Edits to a nanobody against a phage gp6-like head-tail connector protein

The target is a phage gp6-like head-tail connector protein: MEFATLDEVKHHLRYDDNDHDKILKIYLQTATLLVKNYITDEITNEMLPVLKTATLLMTGYFDDNRNSENGAEFGNFLPAPVRQILSPYRTPTI

The starting binder is a nanobody, numbered sequentially along its chain: EVQLVESGGGLVQPGGSLRLSCTTSTSFSRALIMGWYRQAPGKQRELVASIGIDGLTYYADSMKGRFTISRDNARNTVFLEMNNLTTEDTAVYYCNALVLLPGGRLRYYWGQGTQVTVSS

A model of the two together, with the target as the first chain:
């Protein structure tokens, strides 16, 4: 289950053509996996808007990194804005 | 620490073929996105091809039909088959991977590069 559609990703990143659909699909699938792995709670319908936002933000980070390639480091965890919006759906580890 | 090791570069004549490979160090790390970039002398590094964990592929327009990316998830290895090479393909080729480490850490890694030289 993906939390956003390819069209939503394209709108978010302002793509008007289909030339990058395959790389954006790679980003979408990867972002979905990372968002799923980060939350610990069972997914509910009420969470879906937040999961979509987190997924779209992640695709933006991947797309920015693709074009710069100047040794950009993503960091050790998901970007802070993504972690912040997902935090209500994590049980802290002991 | 995760290390990416490229191999398979070398000197080849125009029209020739090469197969590059790149292996991550052994561990329970998961490579989510793997890919190949290249940098020719005096030019910016450019994406050649990417492959997602489920096998979806992307190729830059100039590489379509000539290059094939593939991966072996069991060995965390990515390959680039390059056919019909021209002198414009001369560059250092870099392996790149987005890796999910134990403990939930997420990081990009780069290989040191392997030289591909196409000369008549």
């Amino acid at each position: 289950m993906e939390f956003a559609t390819l069209d939503e990703v394209k709108h978010h990143l302002r793509y008007d053509d289909n030339d990058h659909d395959k790389i954006l699909k790679i980003y979408l699938q990867t972002a979905t996996l990372l968002v799923k792995n980060y939350i610990t709670d069972e997914i509910t319908n009420e969470m879906l808007p937040v999961l979509k936002t987190a997924t779209l933000l992640m695709t933006g980070y991947f797309d920015d990194n693709r074009n710069s390639e100047n040794g950009a480091e993503f960091g050790n965890f998901l970007p802070a804005p993504v972690r912040q919006i997902l935090s209500p759906y994590r049980t802290p580890t002991i | 620490e995760v290390q990416l090791v490229e191999s398979g570069g070398g000197l080849v004549q125009p029209g020739g073929s090469l197969r590059l490979s790149c292996t991550t160090s052994t561990s329970f790390s998961r490579a989510l996105i793997m890919g190949w970039y290249r940098q020719a002398p005096g030019k910016q590094r450019e994406l050649v091809a990417s492959i997602g964990i489920d096998g979806l592929t992307y190729y830059a327009d100039s590489m379509k039909g000539r290059f094939t990316i593939s991966r072996d998830n069991a060995r965390n290895t990515v390959f680039l088959e390059m056919n019909n090479l021209t002198t414009e393909d001369t560059a250092v080729y870099y392996c790149n991977a987005l890796v999910l480490l134990p403990g939930g850490r997420l990081r990009y890694y780069w290989g040191q590069g392997t030289q591909v030289t196409v000369s008549s």

All structures and changes in binding described here are predicted, not measured.

The aspartate 54 to glycine design is predicted to bind neither better nor worse than the starting nanobody, which remains the current lead. In CDR2, Asp54 rests against target Gln29 and hydrogen-bonds to it. Glycine bonds to Gln29 through its backbone, so the acidic side chain appears dispensable.

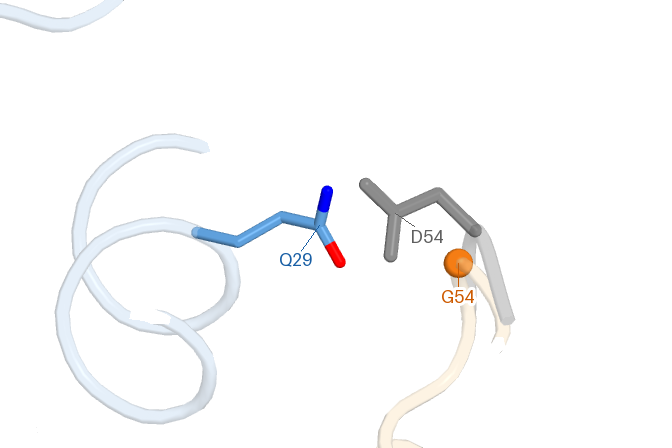
Aspartate 54 to glycine beside target Gln29, with the old residue gray, the new orange and the target blue. The close-ups each come from a single predicted structure, whose polar contacts are dashed; only those that persist from model to model count as bonds in the text.

Aspartate 54 to leucine with tyrosine 58 to serine looks like a draw in predicted binding. Leu54 touches target Gln29 without the hydrogen bond, and Ser58, also in CDR2, still reaches target Lys22 and Ile23. In CDR3, Arg105 gains a salt bridge to target Glu73, and Leu106 moves its backbone hydrogen bond from target Asn76 to Phe74, with no net benefit.

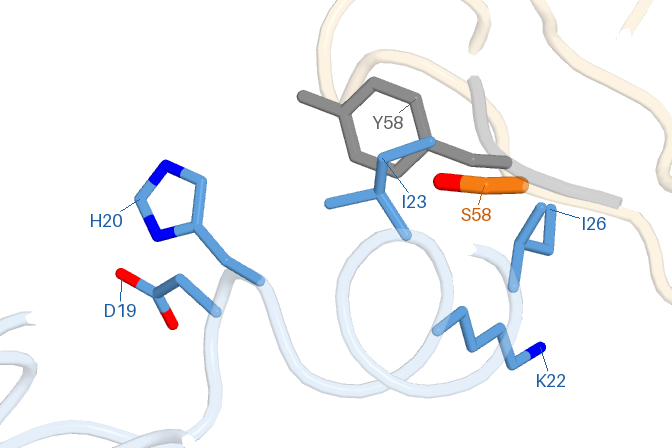
Tyrosine 58 to serine near target Lys22, Ile23 and Ile26.

It would seem that phenylalanine 28 to leucine with isoleucine 53 to threonine leaves predicted affinity lower. Neither position, in CDR1 and CDR2 respectively, holds a steady target contact before or after, so the contacts do not explain the loss.

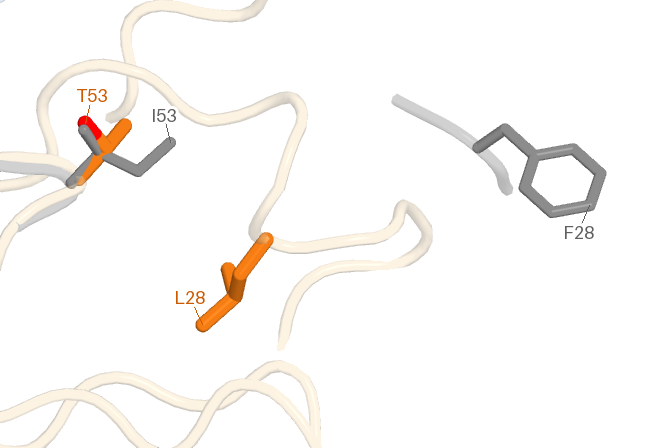
Phenylalanine 28 to leucine and isoleucine 53 to threonine, with no target residue close enough to draw.

Following arginine 107 to tyrosine and tyrosine 108 to isoleucine, both in CDR3, modelled affinity decreases. Tyr107 trades a salt bridge with target Glu73 for a hydrogen bond and packing with Asn76. Ile108 keeps target Phe74 but touches Ala72 instead of Asn65. The lost charge, the lost ring at 108, or both may be responsible.

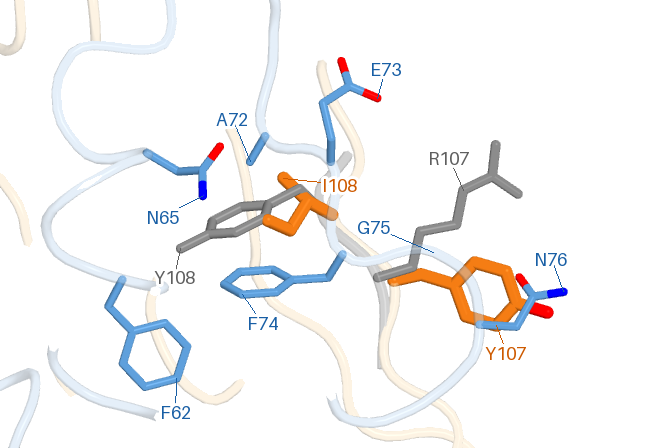
Arginine 107 to tyrosine and tyrosine 108 to isoleucine near target Asn65, Glu73, Phe74 and Asn76.

Tyrosine 58 to serine with leucine 101 to aspartate seems to help predicted binding greatly, and this design becomes the current lead. Ser58 retains target Lys22 and Ile23, while CDR3 position 101 has no steady contact in either form. The Arg105 and Leu106 changes of the second design recur, now joined by a backbone hydrogen bond from binder Gly104 to target Phe77. Asp101 may favor a better-fitting loop shape, although neither edit is tested alone.

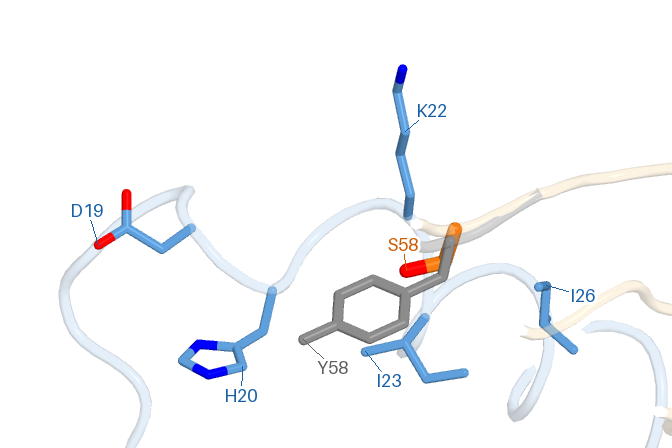
Tyrosine 58 to serine beside target Asp19, Lys22 and Ile23.

The predicted outcome of aspartate 54 to leucine with proline 102 to threonine is an improvement, and both edits join the current lead. Leu54 again keeps only the packing against target Gln29, and CDR3 position 102 stays without a steady contact. Framework Tyr37 now touches target Asn67, and framework Arg45 hydrogen-bonds to it, suggesting an indirect effect on how the nanobody sits.

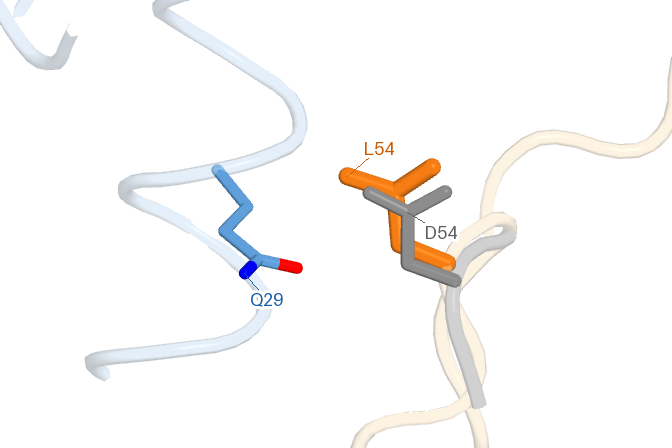
Aspartate 54 to leucine beside target Gln29.

The design with leucine 100 to glutamate and leucine 106 to threonine is predicted to be a far worse binder than the current lead. In CDR3, Leu100 lies against target Phe77, and Leu106 against Leu34, Phe74 and Phe77. Glu100 only grazes Leu34, Thr106 keeps only Phe74, and framework contacts with target Asn67 are lost. Polar side chains probably suit this hydrophobic patch poorly.

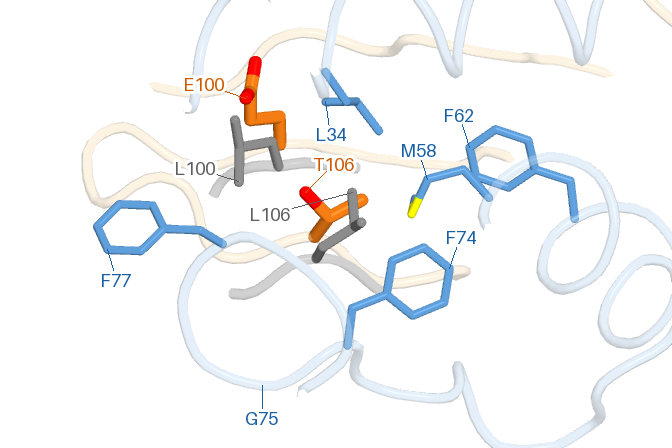
Leucine 100 to glutamate and leucine 106 to threonine near target Leu34, Phe74 and Phe77.

Threonine 57 to tyrosine with arginine 107 to tyrosine looks like a large step backward in predicted binding. Either residue at CDR2 position 57 merely brushes target Lys22 and Ile26. Tyr107 still touches target Glu73 but loses the salt bridge and a hydrogen bond to the Asn70 backbone, and framework contacts with target Asn67 also go. The missing arginine is again a plausible cause.

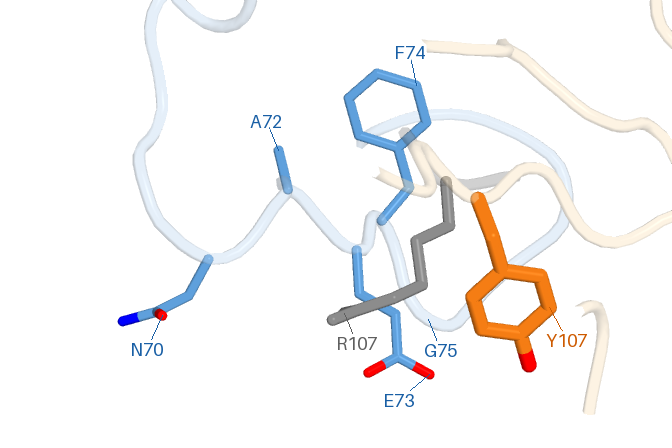
Arginine 107 to tyrosine near target Asn70 and Glu73.

Leucine 106 to glutamine appears to leave computed affinity far lower. Gln106 preserves the backbone bonds to target Phe74 and Gly75 and adds a hydrogen bond to the Phe77 backbone, but loses Leu34. Some framework contacts go too. This single edit suggests that an extra hydrogen bond cannot replace leucine's nonpolar fit.

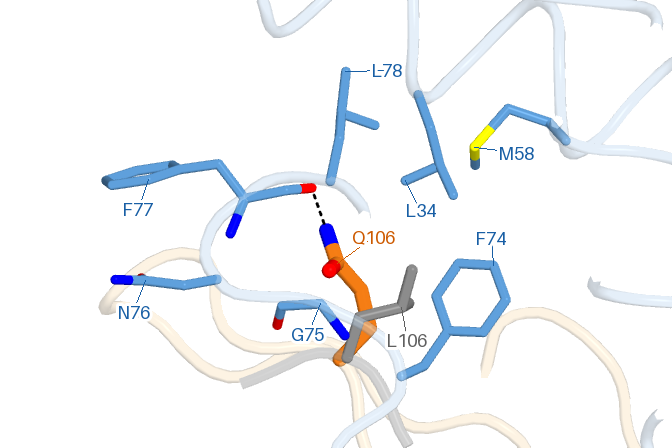
Leucine 106 to glutamine among target Leu34, Phe74, Gly75 and Phe77.

After isoleucine 53 to threonine alone, expected affinity falls sharply. Ile53 only grazes target Leu33, Thr53 makes no steady contact, and some framework contacts with target Arg66 and Asn67 disappear. So little direct contact hardly explains the loss, and isoleucine may instead support the shape of CDR2.

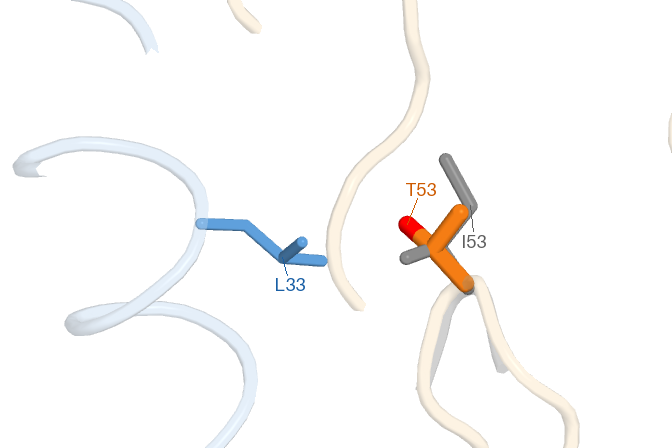
Isoleucine 53 to threonine near target Leu33.

Serine 58 to isoleucine with leucine 100 to valine seems to hurt predicted binding badly. Ile58 touches target Lys22 and Ile23 as serine does, whereas Val100 loses target Phe77 and only skims Leu34. Framework contacts with target Asn67 are also lost. Valine may be too short, though a cost from Ile58 cannot be excluded.

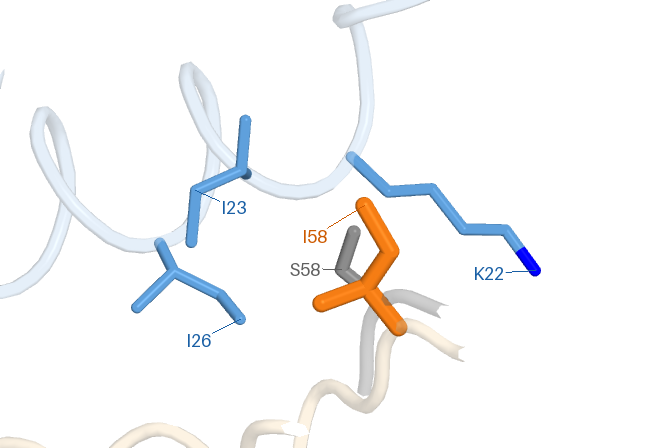
Serine 58 to isoleucine near target Lys22, Ile23 and Ile26.

The outcome of glycine 104 to histidine with arginine 105 to histidine, both in CDR3, is a loss in modelled binding. His104 keeps the backbone bond to target Phe77 and adds packing there. His105, probably mostly uncharged, gives up the salt bridge to target Glu73. That change, along with lost framework contacts to target Asn67, may outweigh the added packing.

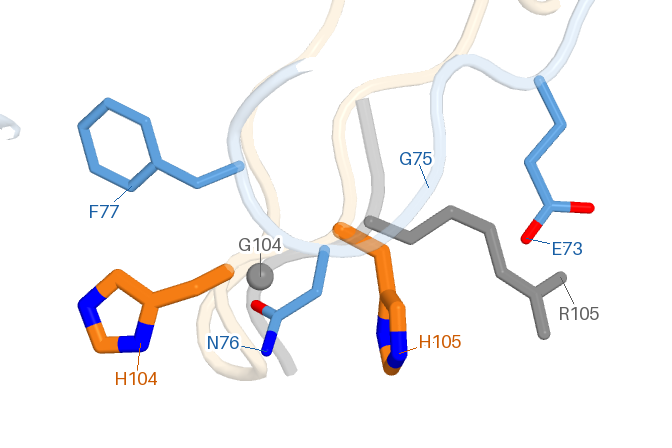
Glycine 104 to histidine and arginine 105 to histidine near target Glu73 and Phe77.

The design with isoleucine 33 to threonine and leucine 106 to isoleucine is predicted to bind far worse. It cannot be placed reliably on the target, so its contacts are unknown. In the current lead, Ile33 of CDR1 lies against target helix residues Ile26, Tyr27 and Thr30. Added polarity there, or altered branching at 106, could disturb the fit.

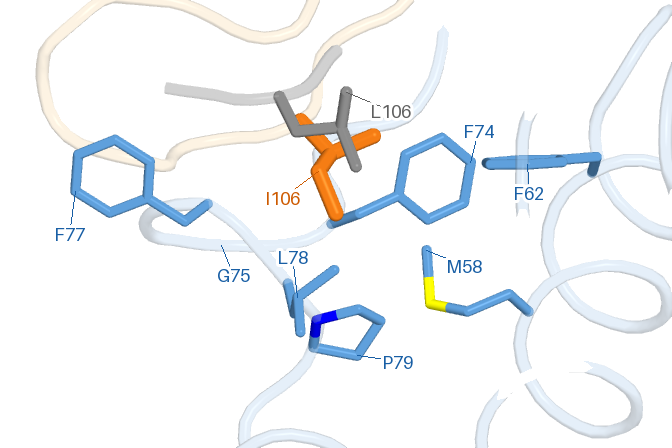
Leucine 106 to isoleucine, overlaid on the earlier design's pose, near target Phe74 and Phe77.

Leucine 32 to isoleucine with arginine 107 to lysine looks like a major setback for predicted binding. In CDR1, Ile32 keeps target Thr30 but loses Leu34. Lys107 touches target Gly71 and Glu73, but lacks the salt bridge and the bond to Asn70. Shape and reach may therefore matter even when hydrophobicity and charge are conserved.

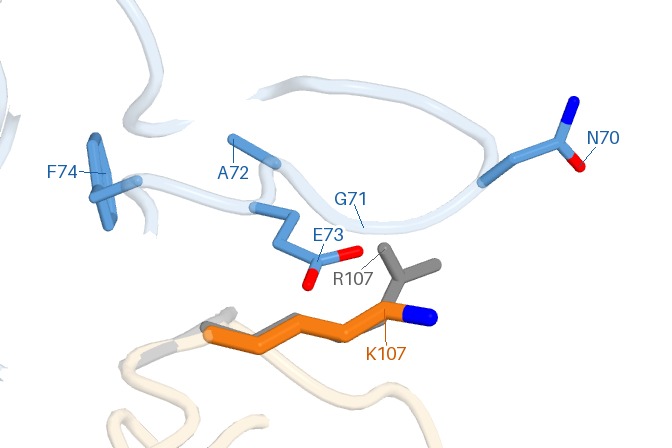
Arginine 107 to lysine near target Asn70, Gly71 and Glu73.

It would seem that asparagine 96 to glutamine leaves predicted affinity higher, and this design becomes the current lead. At the base of CDR3, Asn96 scarcely reaches target Arg66. Glutamine, one methylene longer, hydrogen-bonds to the Arg66 backbone while binder Tyr37 loses its own bond there. The added reach probably accounts for the gain.

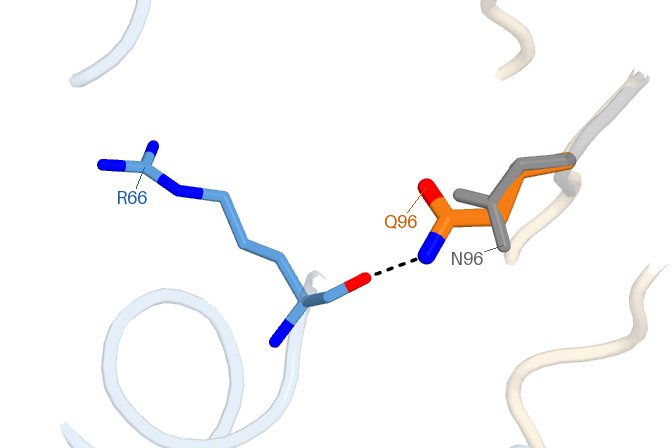
Asparagine 96 to glutamine beside target Arg66.

Following leucine 106 to isoleucine and tyrosine 108 to arginine, computed affinity drops steeply, and no reliable binding arrangement emerges. In the current lead, Tyr108 lies against target Phe62, Asn65, Arg66 and Phe74, sharing Phe74 with binder Leu106. Either edit could disrupt this largely aromatic cluster.

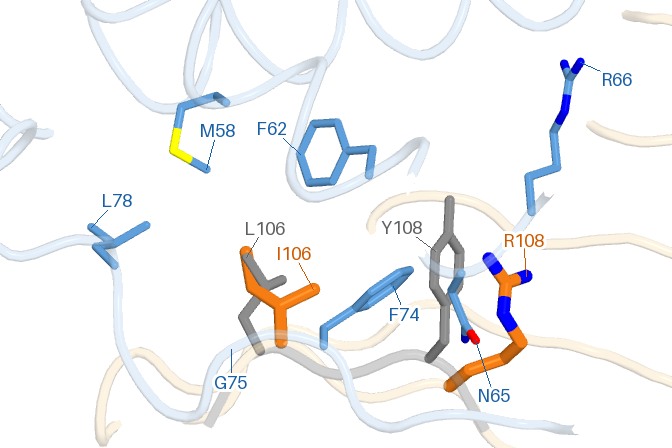
Leucine 106 to isoleucine and tyrosine 108 to arginine near target Phe62, Asn65, Arg66 and Phe74.

Glutamine 96 to isoleucine seems to harm predicted binding severely. Isoleucine's side chain cannot hydrogen-bond to the target Arg66 backbone and finds no steady contact. Binder Tyr37 regains its bond there, but binder Arg45 loses its bonds to target Asn67. The position appears to need polarity as well as length.

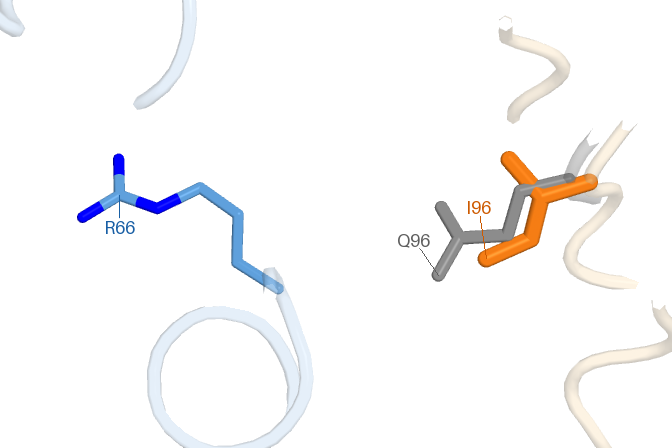
Glutamine 96 to isoleucine beside target Arg66.

The result of leucine 98 to tryptophan is a large loss in expected binding. In CDR3, Leu98 sits against target Phe62 and Phe74. Tryptophan keeps both and adds Asn65, yet framework contacts with target Asn67 are lost. The bulky ring may push the neighboring interface out of position.

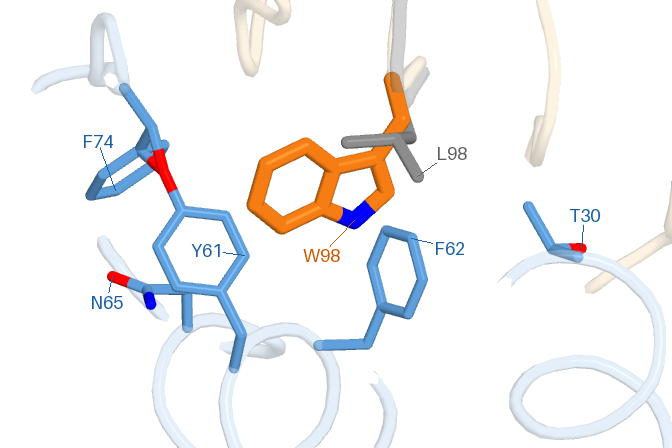
Leucine 98 to tryptophan among target Phe62, Asn65 and Phe74.

The design with serine 50 to proline and leucine 98 to serine is predicted to be a far worse binder, and its placement is too uncertain to assign contacts. Ser50 of CDR2 only brushes target Ile23 and Ile26, but proline could distort the backbone. Serine at 98 is probably too small and polar to cover target Phe62 and Phe74.

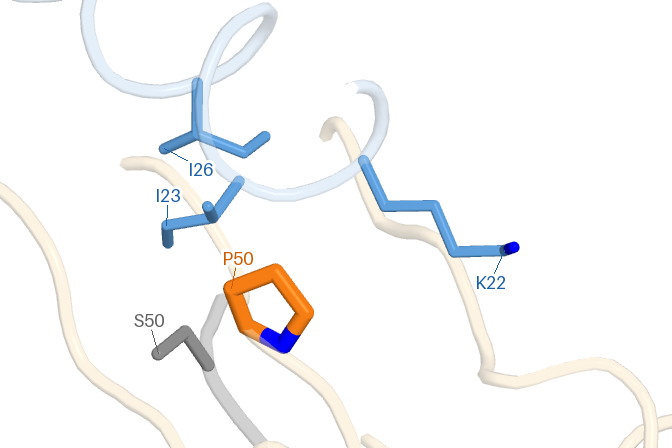
Serine 50 to proline near target Lys22, Ile23 and Ile26.

The best design carries aspartate 54 to leucine, tyrosine 58 to serine, asparagine 96 to glutamine, leucine 101 to aspartate and proline 102 to threonine. It has a confidently modelled interface and is predicted to bind far better than the starting nanobody: EVQLVESGGGLVQPGGSLRLSCTTSTSFSRALIMGWYRQAPGKQRELVASIGILGLTSYADSMKGRFTISRDNARNTVFLEMNNLTTEDTAVYYCQALVLDTGGRLRYYWGQGTQVTVSS

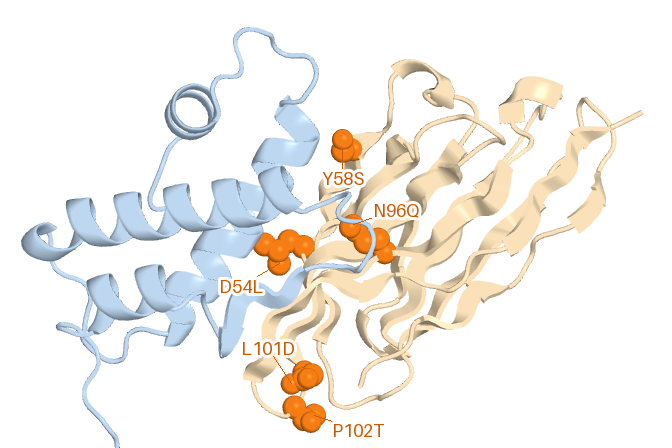
The final complex, with the target pale blue, the binder pale orange and side chains that differ from the start as orange spheres.

Against this target, the predictions favor a CDR3 that covers target Leu34, Phe62, Phe74 and Phe77 with leucines at 98, 100 and 106 and tyrosine at 108. Its backbone at 104, 106 and 108 pairs with the target between Ala72 and Phe77, while arginines at 105 and 107 form salt bridges to target Glu73. The predictions also favor nonpolar Leu32 and Ile33 against the target helix, isoleucine at 53, and a glutamine at 96 that reaches the target Arg66 backbone. Binder positions 54 and 58 appear more tolerant, and Asp101 and Thr102 accompany gains without steady contacts of their own.

Single edits argue against glutamine at 106, threonine at 53, isoleucine at 96 and tryptophan at 98. Paired edits argue, less directly, against replacing either arginine, shortening or charging Leu100, or exchanging interface leucines for isoleucine. Many designs with weaker predicted binding also lose contacts from framework Tyr37 and Arg45 to target Asn67, so these appear worth preserving.